# A minibinder for bacterial adenine DNA glycosylase

Target sequence: MSFTRKLLAWYTRNGRDLPWRSTRNPYAILVSEFMLQQTQVSRVLEYFPRFMARFPTIEKLAGARAKAVMEEWDGLGYYARARNLHKLARVVSKTHAGRISDKPDELQQLPGVGRYTAGAVACFAYEKPVPTVDTNVRRVLGRVFGAKDVWKLAERLVPRNGQRAWRFNQALMELGALVCTARKPKCPECPVRNDCLAVRSGAQIRSPRAAHPR

Starting binder: MSESDFDGLTPEEMKERFEEIMRNFDQMFKNFRDDLKMVLELLKLAEGGGDITKDEVLIIYLMVMRSQPQQSPKNTQDLLKFFRKYPDFKYQ

Structure prediction before any mutation:
């Protein structure tokens, strides 16, 4: 069984039911991705539903006062994200008639949207077969394949079918969050341990960089 | 999360944990500096007649100051255990 098939089978059994995974709304996915920057899932679960209830559309967010947006971010930290999300909403509302692009290069022109976030919107909202590489995916692919250019490897690995690409990208991030953790990875429980270069070589993979759970 | 993950670590693993804690703190400080730059931007908008008042900028500033970087209790315990075990460690 291939790496991808083992990973997807594992994700079917073990993937968490998260609110931003139950939708294809690009606005909701952008909100979740901004909140998830350097913030644990458990914290985002407290803030995301309340934020979406108060600002259910990109137009409602764009029309909101900065104070109102910050009120719904209070306690989440890293408040510059909320400001960038608010600016993003205003740009999209004014210059794109409220339509969030499905193209990664256009998405990256928006305030606060880098390469990962652009890929996440394109894939998770629009099911485009593009890679998403966060710190979890970088760690997983680095350990399993010894990749130096993780983005290039992820591009080769991502399925061409959009629904499979969606599941693949979510599954990679989930594997890094739940099993292939930065410290003390749970290699005996890893569905791809037999494909893993780090396991086969006997090397213990230690994160030289800080991990950000998702 | 266990009480402490430092027990049972090799010296190399302990150094990696220390450096991980320090990198995480550096990232938090960078985020805090971004937040202060944002507060300055909002103050300029308030002064220019934007859709925010100076009193509202003060409220946001106080939100930012409540989130200033600090180590978690676990990271603090791990750092204290590290320095106790390696009192002559020189961070390079």
């Amino acid at each position: 069984m291939s790496f991808t098939r083992k990973l997807l089978a594992w994700y079917t059994r073990n993937g968490r039911d998260l609110p931003w995974r139950s939708t294809r709304n690009p606005y909701a996915i952008l909100v979740s991705e901004f909140m998830l920057q350097q913030t644990q899932v458990s914290r985002v679960l407290e803030y995301f539903p309340r934020f979406m209830a108060r600002f259910p559309t990109i137009e409602k967010l764009a029309g909101a006062r900065a104070k109102a947006v910050m009120e719904e971010w209070d306690g989440l930290g890293y408040y510059a994200r909320a400001r960038n999300l608010h600016k993003l909403a205003r740009v999209v509302s004014k210059t794109h008639a409220g339509r969030i692009s499905d193209k990664p290069d256009e998405l990256q022109q928006l305030p606060g949207v880098g390469r990962y976030t652009a890929g996440a919107v394109a894939c998770f909202a629009y099911e485009k077969p593009v890679p998403t590489v966060d710190t979890n995916v970088r760690r997983v692919l680095g350990r399993v394949f010894g990749a130096k250019d993780v983005w290039k490897l992820a591009e080769r690995l991502v399925p061409r079918n959009g629904q499979r690409a969606w599941r693949f990208n979510q599954a990679l991030m989930e594997l890094g969050a739940l099993v292939c953790t930065a410290r003390k990875p749970k290699c005996p429980e890893c569905p791809v341990r037999n494909d893993c270069l780090a396991v086969r070589s006997g090397a213990q993979i230690r994160s030289p960089r800080a991990a950000h759970p998702r | 999360m266990s009480e402490s993950d430092f027990d049972g670590l090799t010296p190399e693993e302990m150094k990696e944990r220390f450096e991980e804690i320090m990198r995480n703190f550096d990232q938090m400080f960078k985020n805090f500096r971004d937040d202060l730059k944002m507060v300055l931007e909002l103050l300029k908008l308030a002064e220019g007649g934007g859709d925010i008042t100076k009193d509202e900028v003060l409220i946001i500033y106080l939100m930012v100051m409540r989130s200033q970087p600090q180590q978690s209790p676990k990271n603090t315990q791990d750092l204290l255990k590290f320095f106790r075990k390696y009192p002559d460690f020189k961070y390079q």

All structures and outcomes here come from computational predictions of the interface, not from measurements.

## Charged contacts and the aromatic loop

The first mutant combined the binder swaps L9->N, E13->R, L45->G and E56->S. E13 formed a salt bridge with target R206, and E56 bridged to target R65 while resting against K67. L45 only grazed target R83, and L9 had no lasting contact. Relative to the template (the best design so far, here the starting binder), predicted affinity was sharply lowered. No reliable binding pose emerged. Removing two acids that faced arginines was a plausible cause, although glycine could also have destabilized helix 1.

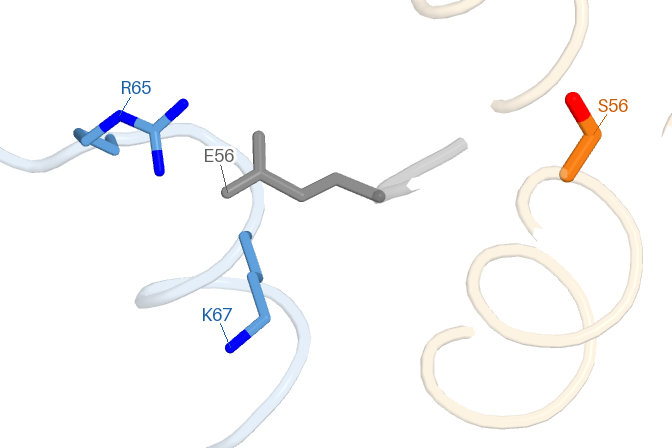
E56->S overlaid on the template's pose near target R65 and K67, with the old side chain gray, the new one orange and target residues blue. The close-ups each come from a single predicted structure, whose polar contacts are dashed; the text goes by what most predictions agree on, which may be fewer bonds.

The next mutant carried E13->G, E20->I and E56->W, replacing the salt-bridge partners of target R206, R183 and R65, respectively. It was classed as strongly affinity-lowering in the prediction. The binder could not be placed with confidence, perhaps because none of these replacements can pair with a positive charge.

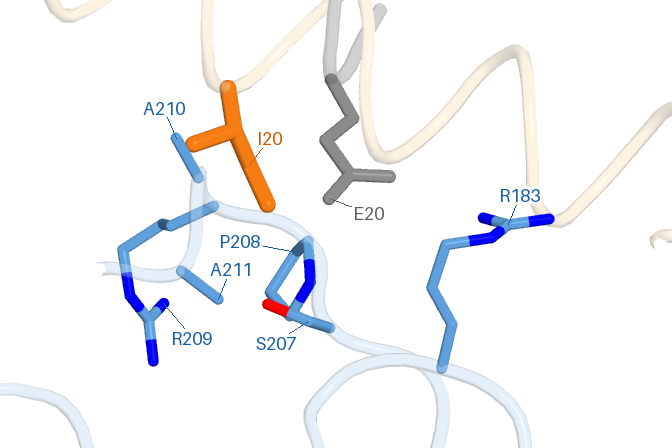
E20->I overlaid on the template's pose near target R183 and S207 through A211.

The swaps N31->L, D35->A and V64->I surrounded the target's Y78 and Y79. N31 hydrogen-bonded to target Q38 and touched Y78, D35 lay against both tyrosines and hydrogen-bonded to the backbone of target Y79 and A80, and V64 touched Y79. The swaps greatly weakened predicted affinity, and the pose became uncertain. Leucine and alanine side chains cannot make hydrogen bonds, which may have left polar groups on the target without partners.

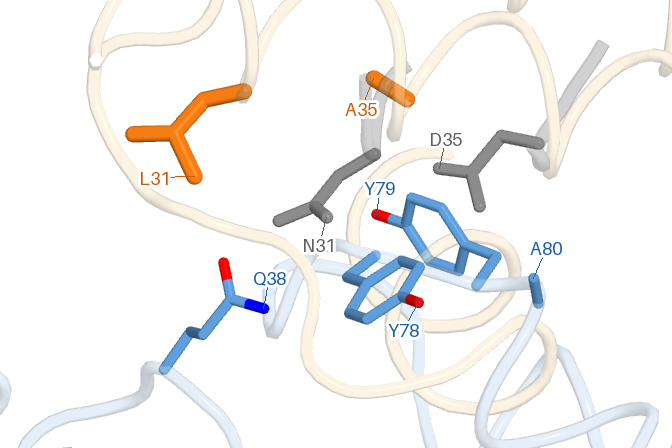
D35->A and N31->L overlaid on the template's pose near target Q38, Y78, Y79 and A80.

## The target's C-terminal stretch

Consider M14->Q, R23->Q and P69->A. Only R23 had engaged the target, lying against P208 and R209 and hydrogen-bonding to the P208 backbone. Predicted affinity was raised, and this mutant became the template. Q23 touched target A210, while Q14 and A69 made no steady contact. Binder Q27 gained a hydrogen bond to target Q38, and binder S67 lost one to Y79. Alanine may have suited helix 2 better than proline, but no swap could be credited alone.

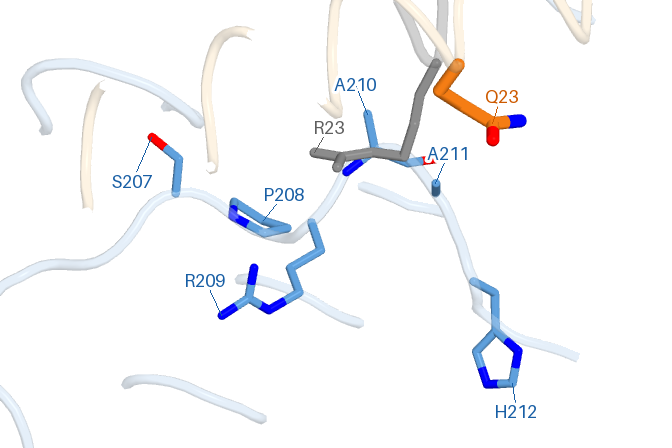
R23->Q beside target S207 through H212.

## The surface around target M70, D74 and R83

The following mutant combined N31->E, E56->Q, M63->S and R66->L. N31 and E56 held their contacts with target Q38, Y78, R65 and K67. M63 lay against target M70, D74 and Y79, and R66 formed a salt bridge with D74. The prediction marked it as strongly affinity-lowering, with no dependable pose. Losing two charge pairs along with methionine's nonpolar bulk probably left helix 2 poorly anchored.

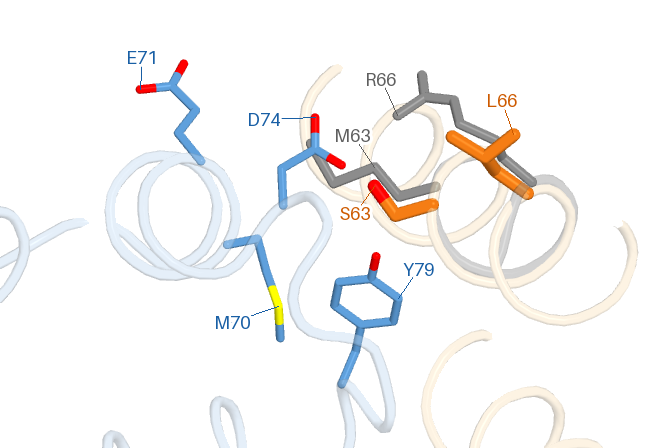
M63->S and R66->L overlaid on the template's pose near target M70, E71, D74 and Y79.

Next came E12->L, E19->D, M38->F and E41->Y. E12 and E19 had no stable target contact, M38 sat against target M70, Y79 and R83, and E41 bridged to R83 and K87. These swaps weakened predicted affinity considerably. F38 kept methionine's neighbors, but Y41 merely rested on R83, without either salt bridge. Binder L42 also lost target R83, and binder D51 its bridge to R90. Aromatic bulk was apparently a poor substitute for charge pairing on this basic patch.

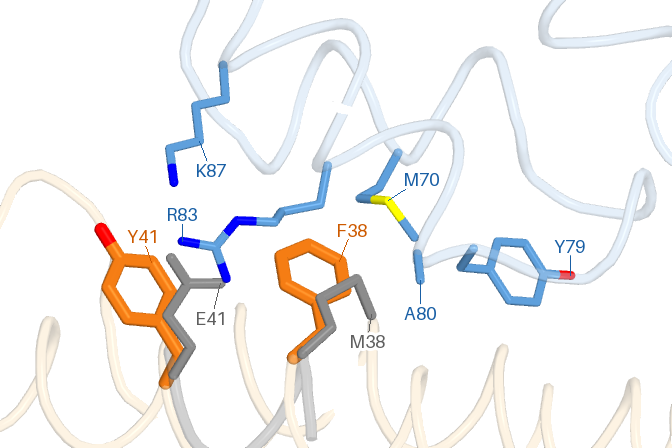
M38->F and E41->Y beside target M70, Y79, A80, R83 and K87.

Consider M1->K, N31->F, E41->G and M63->E. M1 touched target R183, N31 engaged Q38 and Y78, E41 paired with R83 and K87, and M63 contacted M70, D74 and Y79. Computed affinity fell far below the template's. K1 and G41 made no lasting contact, and F31 kept its neighbors without the hydrogen bond. E63 touched only target D74, where the like charges probably repelled. Binder Q27 also lost its packing against target Q38, and binder D34 lost its hold on Y78.

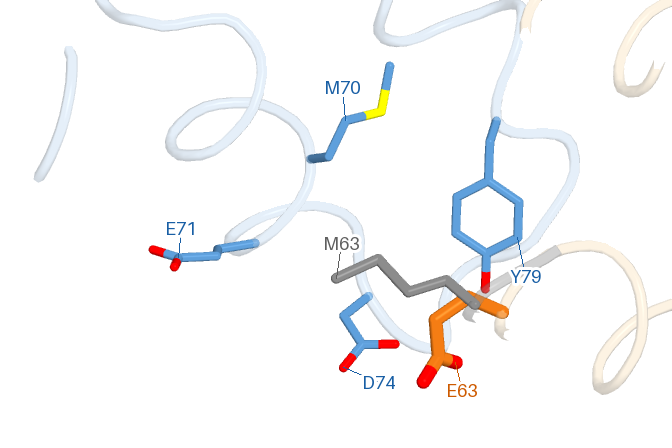
M63->E beside target M70, E71, D74 and Y79.

Another mutant carried E19->K, D35->N, L42->Y and K44->D. D35 hydrogen-bonded to the backbone of target Y79 and A80, L42 touched target R83, and the other two had no steady partner. It was predicted to be affinity-lowering. Yet N35 kept aspartate's contacts, and Y42 reached target A66 and M70 as well as R83. K19 and D44 stayed free, while binder V64 lost target Y79. The contacts did not clearly explain the decline, though a neutral amide may accept backbone hydrogen bonds less strongly than a carboxylate.

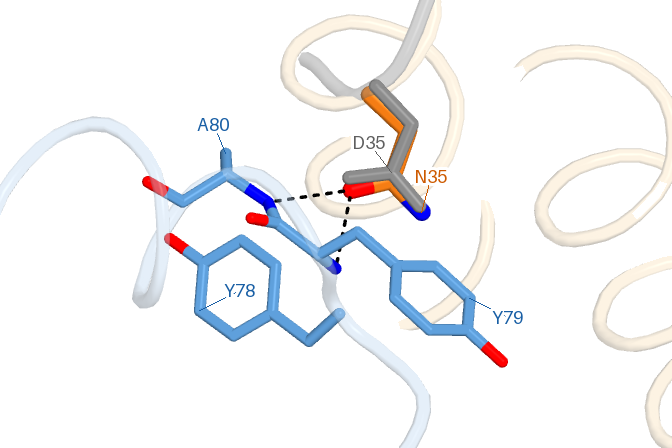
D35->N beside target Y78, Y79 and A80.

## The rim of the interface

With E19->H, Q23->E and L45->T, the changes lay at the margins: E19 had no regular partner, Q23 touched target A210, and L45 brushed R83. The swaps left predicted affinity about as it was, and the template was kept. H19 and E23 made no steady contact, and T45 still skimmed R83. The contact with target A210 therefore seemed to matter little.

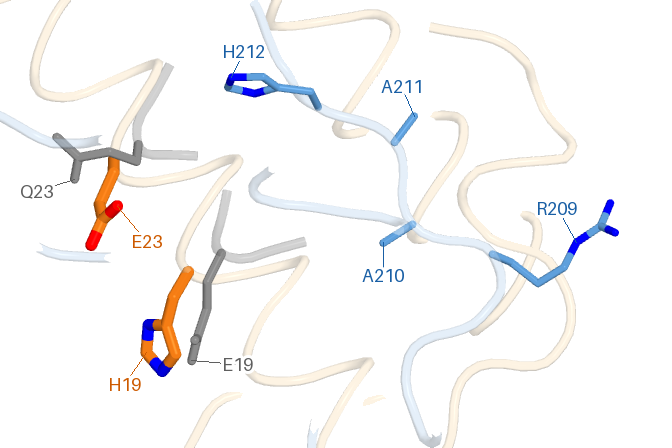
Q23->E and E19->H beside target R209 through H212.

Consider S2->K, E12->A, Q23->R and Y61->F. Of these residues, only Q23 met the target, at A210. Predicted affinity was raised, and all four swaps passed into the new template. None of the new side chains made a lasting contact, including the restored R23, and binder Q27 lost its hydrogen bond to target Q38. The contacts did not explain the gain, which may have come from effects on the binder's own fold.

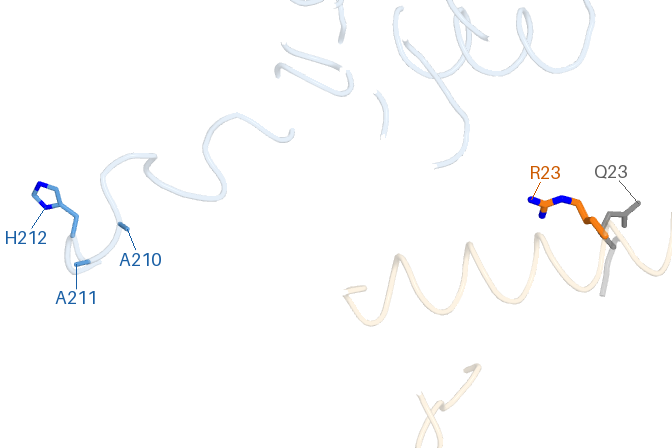
Q23->R beside target A210, A211 and H212.

## The Y78–Y79 loop and its flanking charges

The next mutant combined D35->R, E41->W and I59->M. D35 bound the backbone of target Y79 and A80, E41 paired with R83 and K87, and I59 barely reached K67. It was rated strongly affinity-lowering in the prediction, and no trustworthy pose was found. Arginine's side chain cannot accept hydrogen bonds from backbone NH groups, and tryptophan cannot form salt bridges, so two anchors were probably lost together.

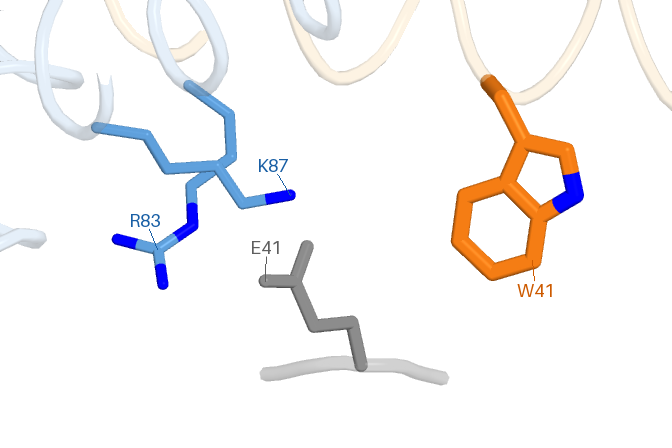
E41->W overlaid on the template's pose near target R83 and K87.

Then came D35->N, E56->D and M63->Y. D35 held the same stretch of target backbone, E56 contacted target R65 and K67, and M63 now lay against D74 and Y79. The swaps greatly weakened predicted affinity. N35 and Y63 preserved their predecessors' contacts, but D56 kept only K67, and binder M1 lost target R183. Aspartate is one carbon shorter than glutamate and may have been unable to reach R65, although the other swaps could have shared the blame.

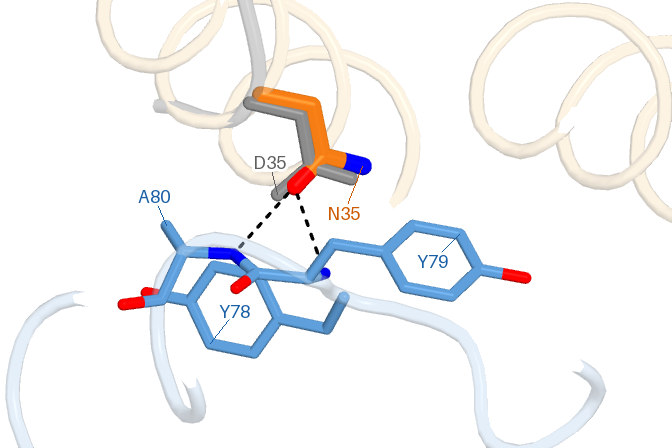
D35->N beside target Y78, Y79 and A80.

Consider D35->Y, L42->T, E56->Q and M63->I. D35 was nestled against target Y78, Y79 and A80, L42 touched R83, E56 bridged to R65, and M63 met D74 and Y79. Modelled affinity was lowered by a wide margin, and the binder had no settled placement. Tyrosine was probably too bulky for aspartate's spot against the backbone, and glutamine lacked the charge to pair with R65.

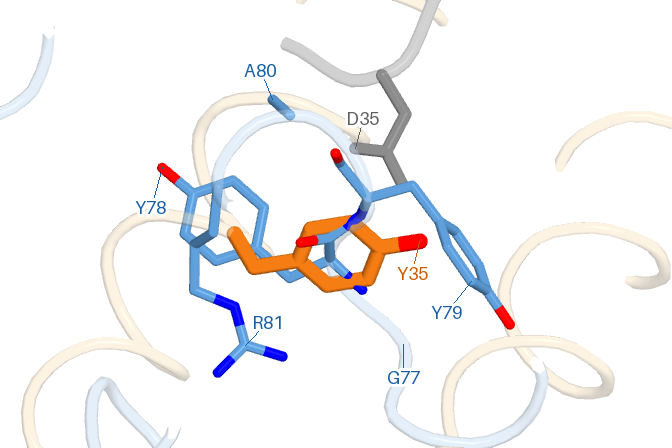
D35->Y overlaid on the template's pose near target G77 through R81.

A further mutant carried N31->L, E56->W and I60->F, changing the partners of target Q38 and Y78, of R65 and K67, and of M70, respectively. The prediction classed it as strongly affinity-lowering, without a credible pose. The swaps removed the groups behind a hydrogen bond and a salt bridge, and the two large rings may have crowded the face of helix 2.

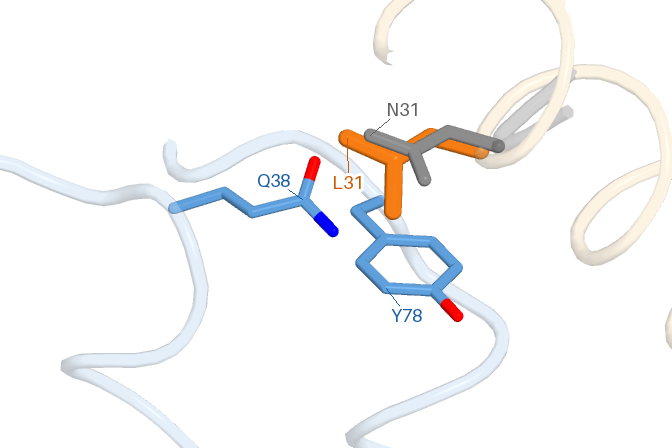
N31->L overlaid on the template's pose near target Q38 and Y78.

Next were D34->N, E41->Q and I60->R. D34 rested on and hydrogen-bonded to target Y78, E41 paired with R83 and K87, and I60 touched M70. These swaps weakened predicted affinity severely, leaving the pose unresolved. The amides kept the acids' shape but not their charge, while arginine brought a positive charge to a nonpolar contact. Either change could have been responsible.

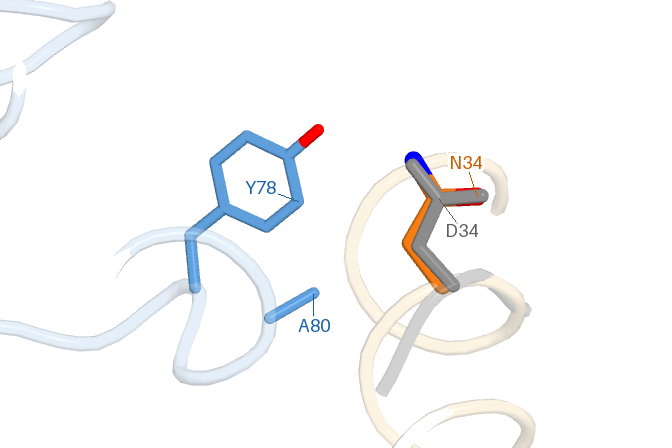
D34->N overlaid on the template's pose near target Y78 and A80.

Consider E20->K, E56->K and S67->Y. The glutamates bridged to target R183 and R65, respectively, and the small S67 sat against Y79. Predicted affinity was much lower than the template's, and no convincing complex emerged. Both charge reversals probably turned attraction into repulsion, and tyrosine may not have fitted in serine's place.

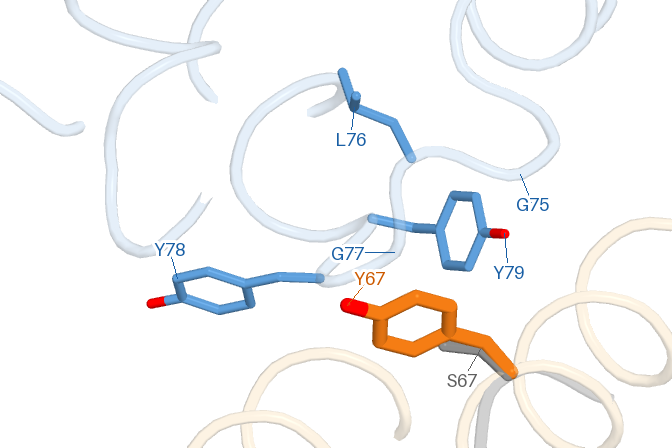
S67->Y overlaid on the template's pose near target G75 through Y79.

## The whole interface

The best design had a confidently modelled interface and was predicted to bind far better than the starting binder. It retained S2->K, E12->A, M14->Q, Y61->F and P69->A, none of which made steady target contact, and position 23 had returned to arginine.

Final binder: MKESDFDGLTPAEQKERFEEIMRNFDQMFKNFRDDLKMVLELLKLAEGGGDITKDEVLIIFLMVMRSQAQQSPKNTQDLLKFFRKYPDFKYQ

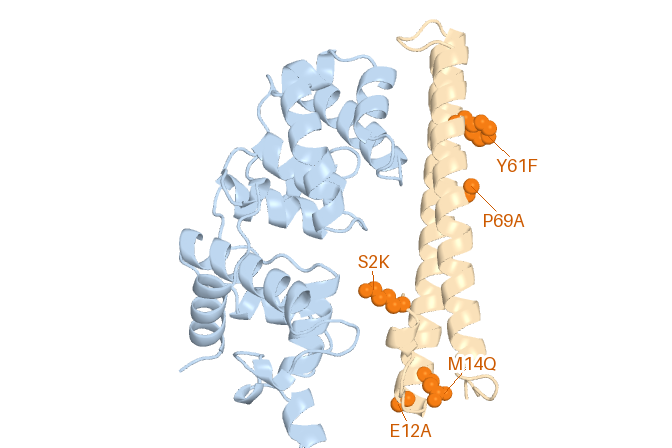
The final complex, with the target pale blue, the binder pale orange and side chains that differ from the start as orange spheres.

Because swaps always came in groups, the preferences at single positions are inferences. The predictions favored a binder that gripped target Y78 and Y79 with compact polar residues: N31 hydrogen-bonding to target Q38, D34 to Y78, and D35 to the backbone of Y79 and A80. Beside these, they favored medium-sized nonpolar side chains at binder M38, L42, I60, M63 and V64, covering target M70, Y79 and R83, with a small residue at binder position 67.

Around this center, the predictions favored complementary charges: binder E20 for target R183, E41 for R83 and K87, E56 for R65, and R66 for D74. The changes to avoid were neutralizing or reversing those charges, shortening E56, placing an acid beside target D74, and putting large aromatic rings into established contacts. Both predicted gains came from mutants that left the central side chains intact and changed only positions at the rim or away from the target.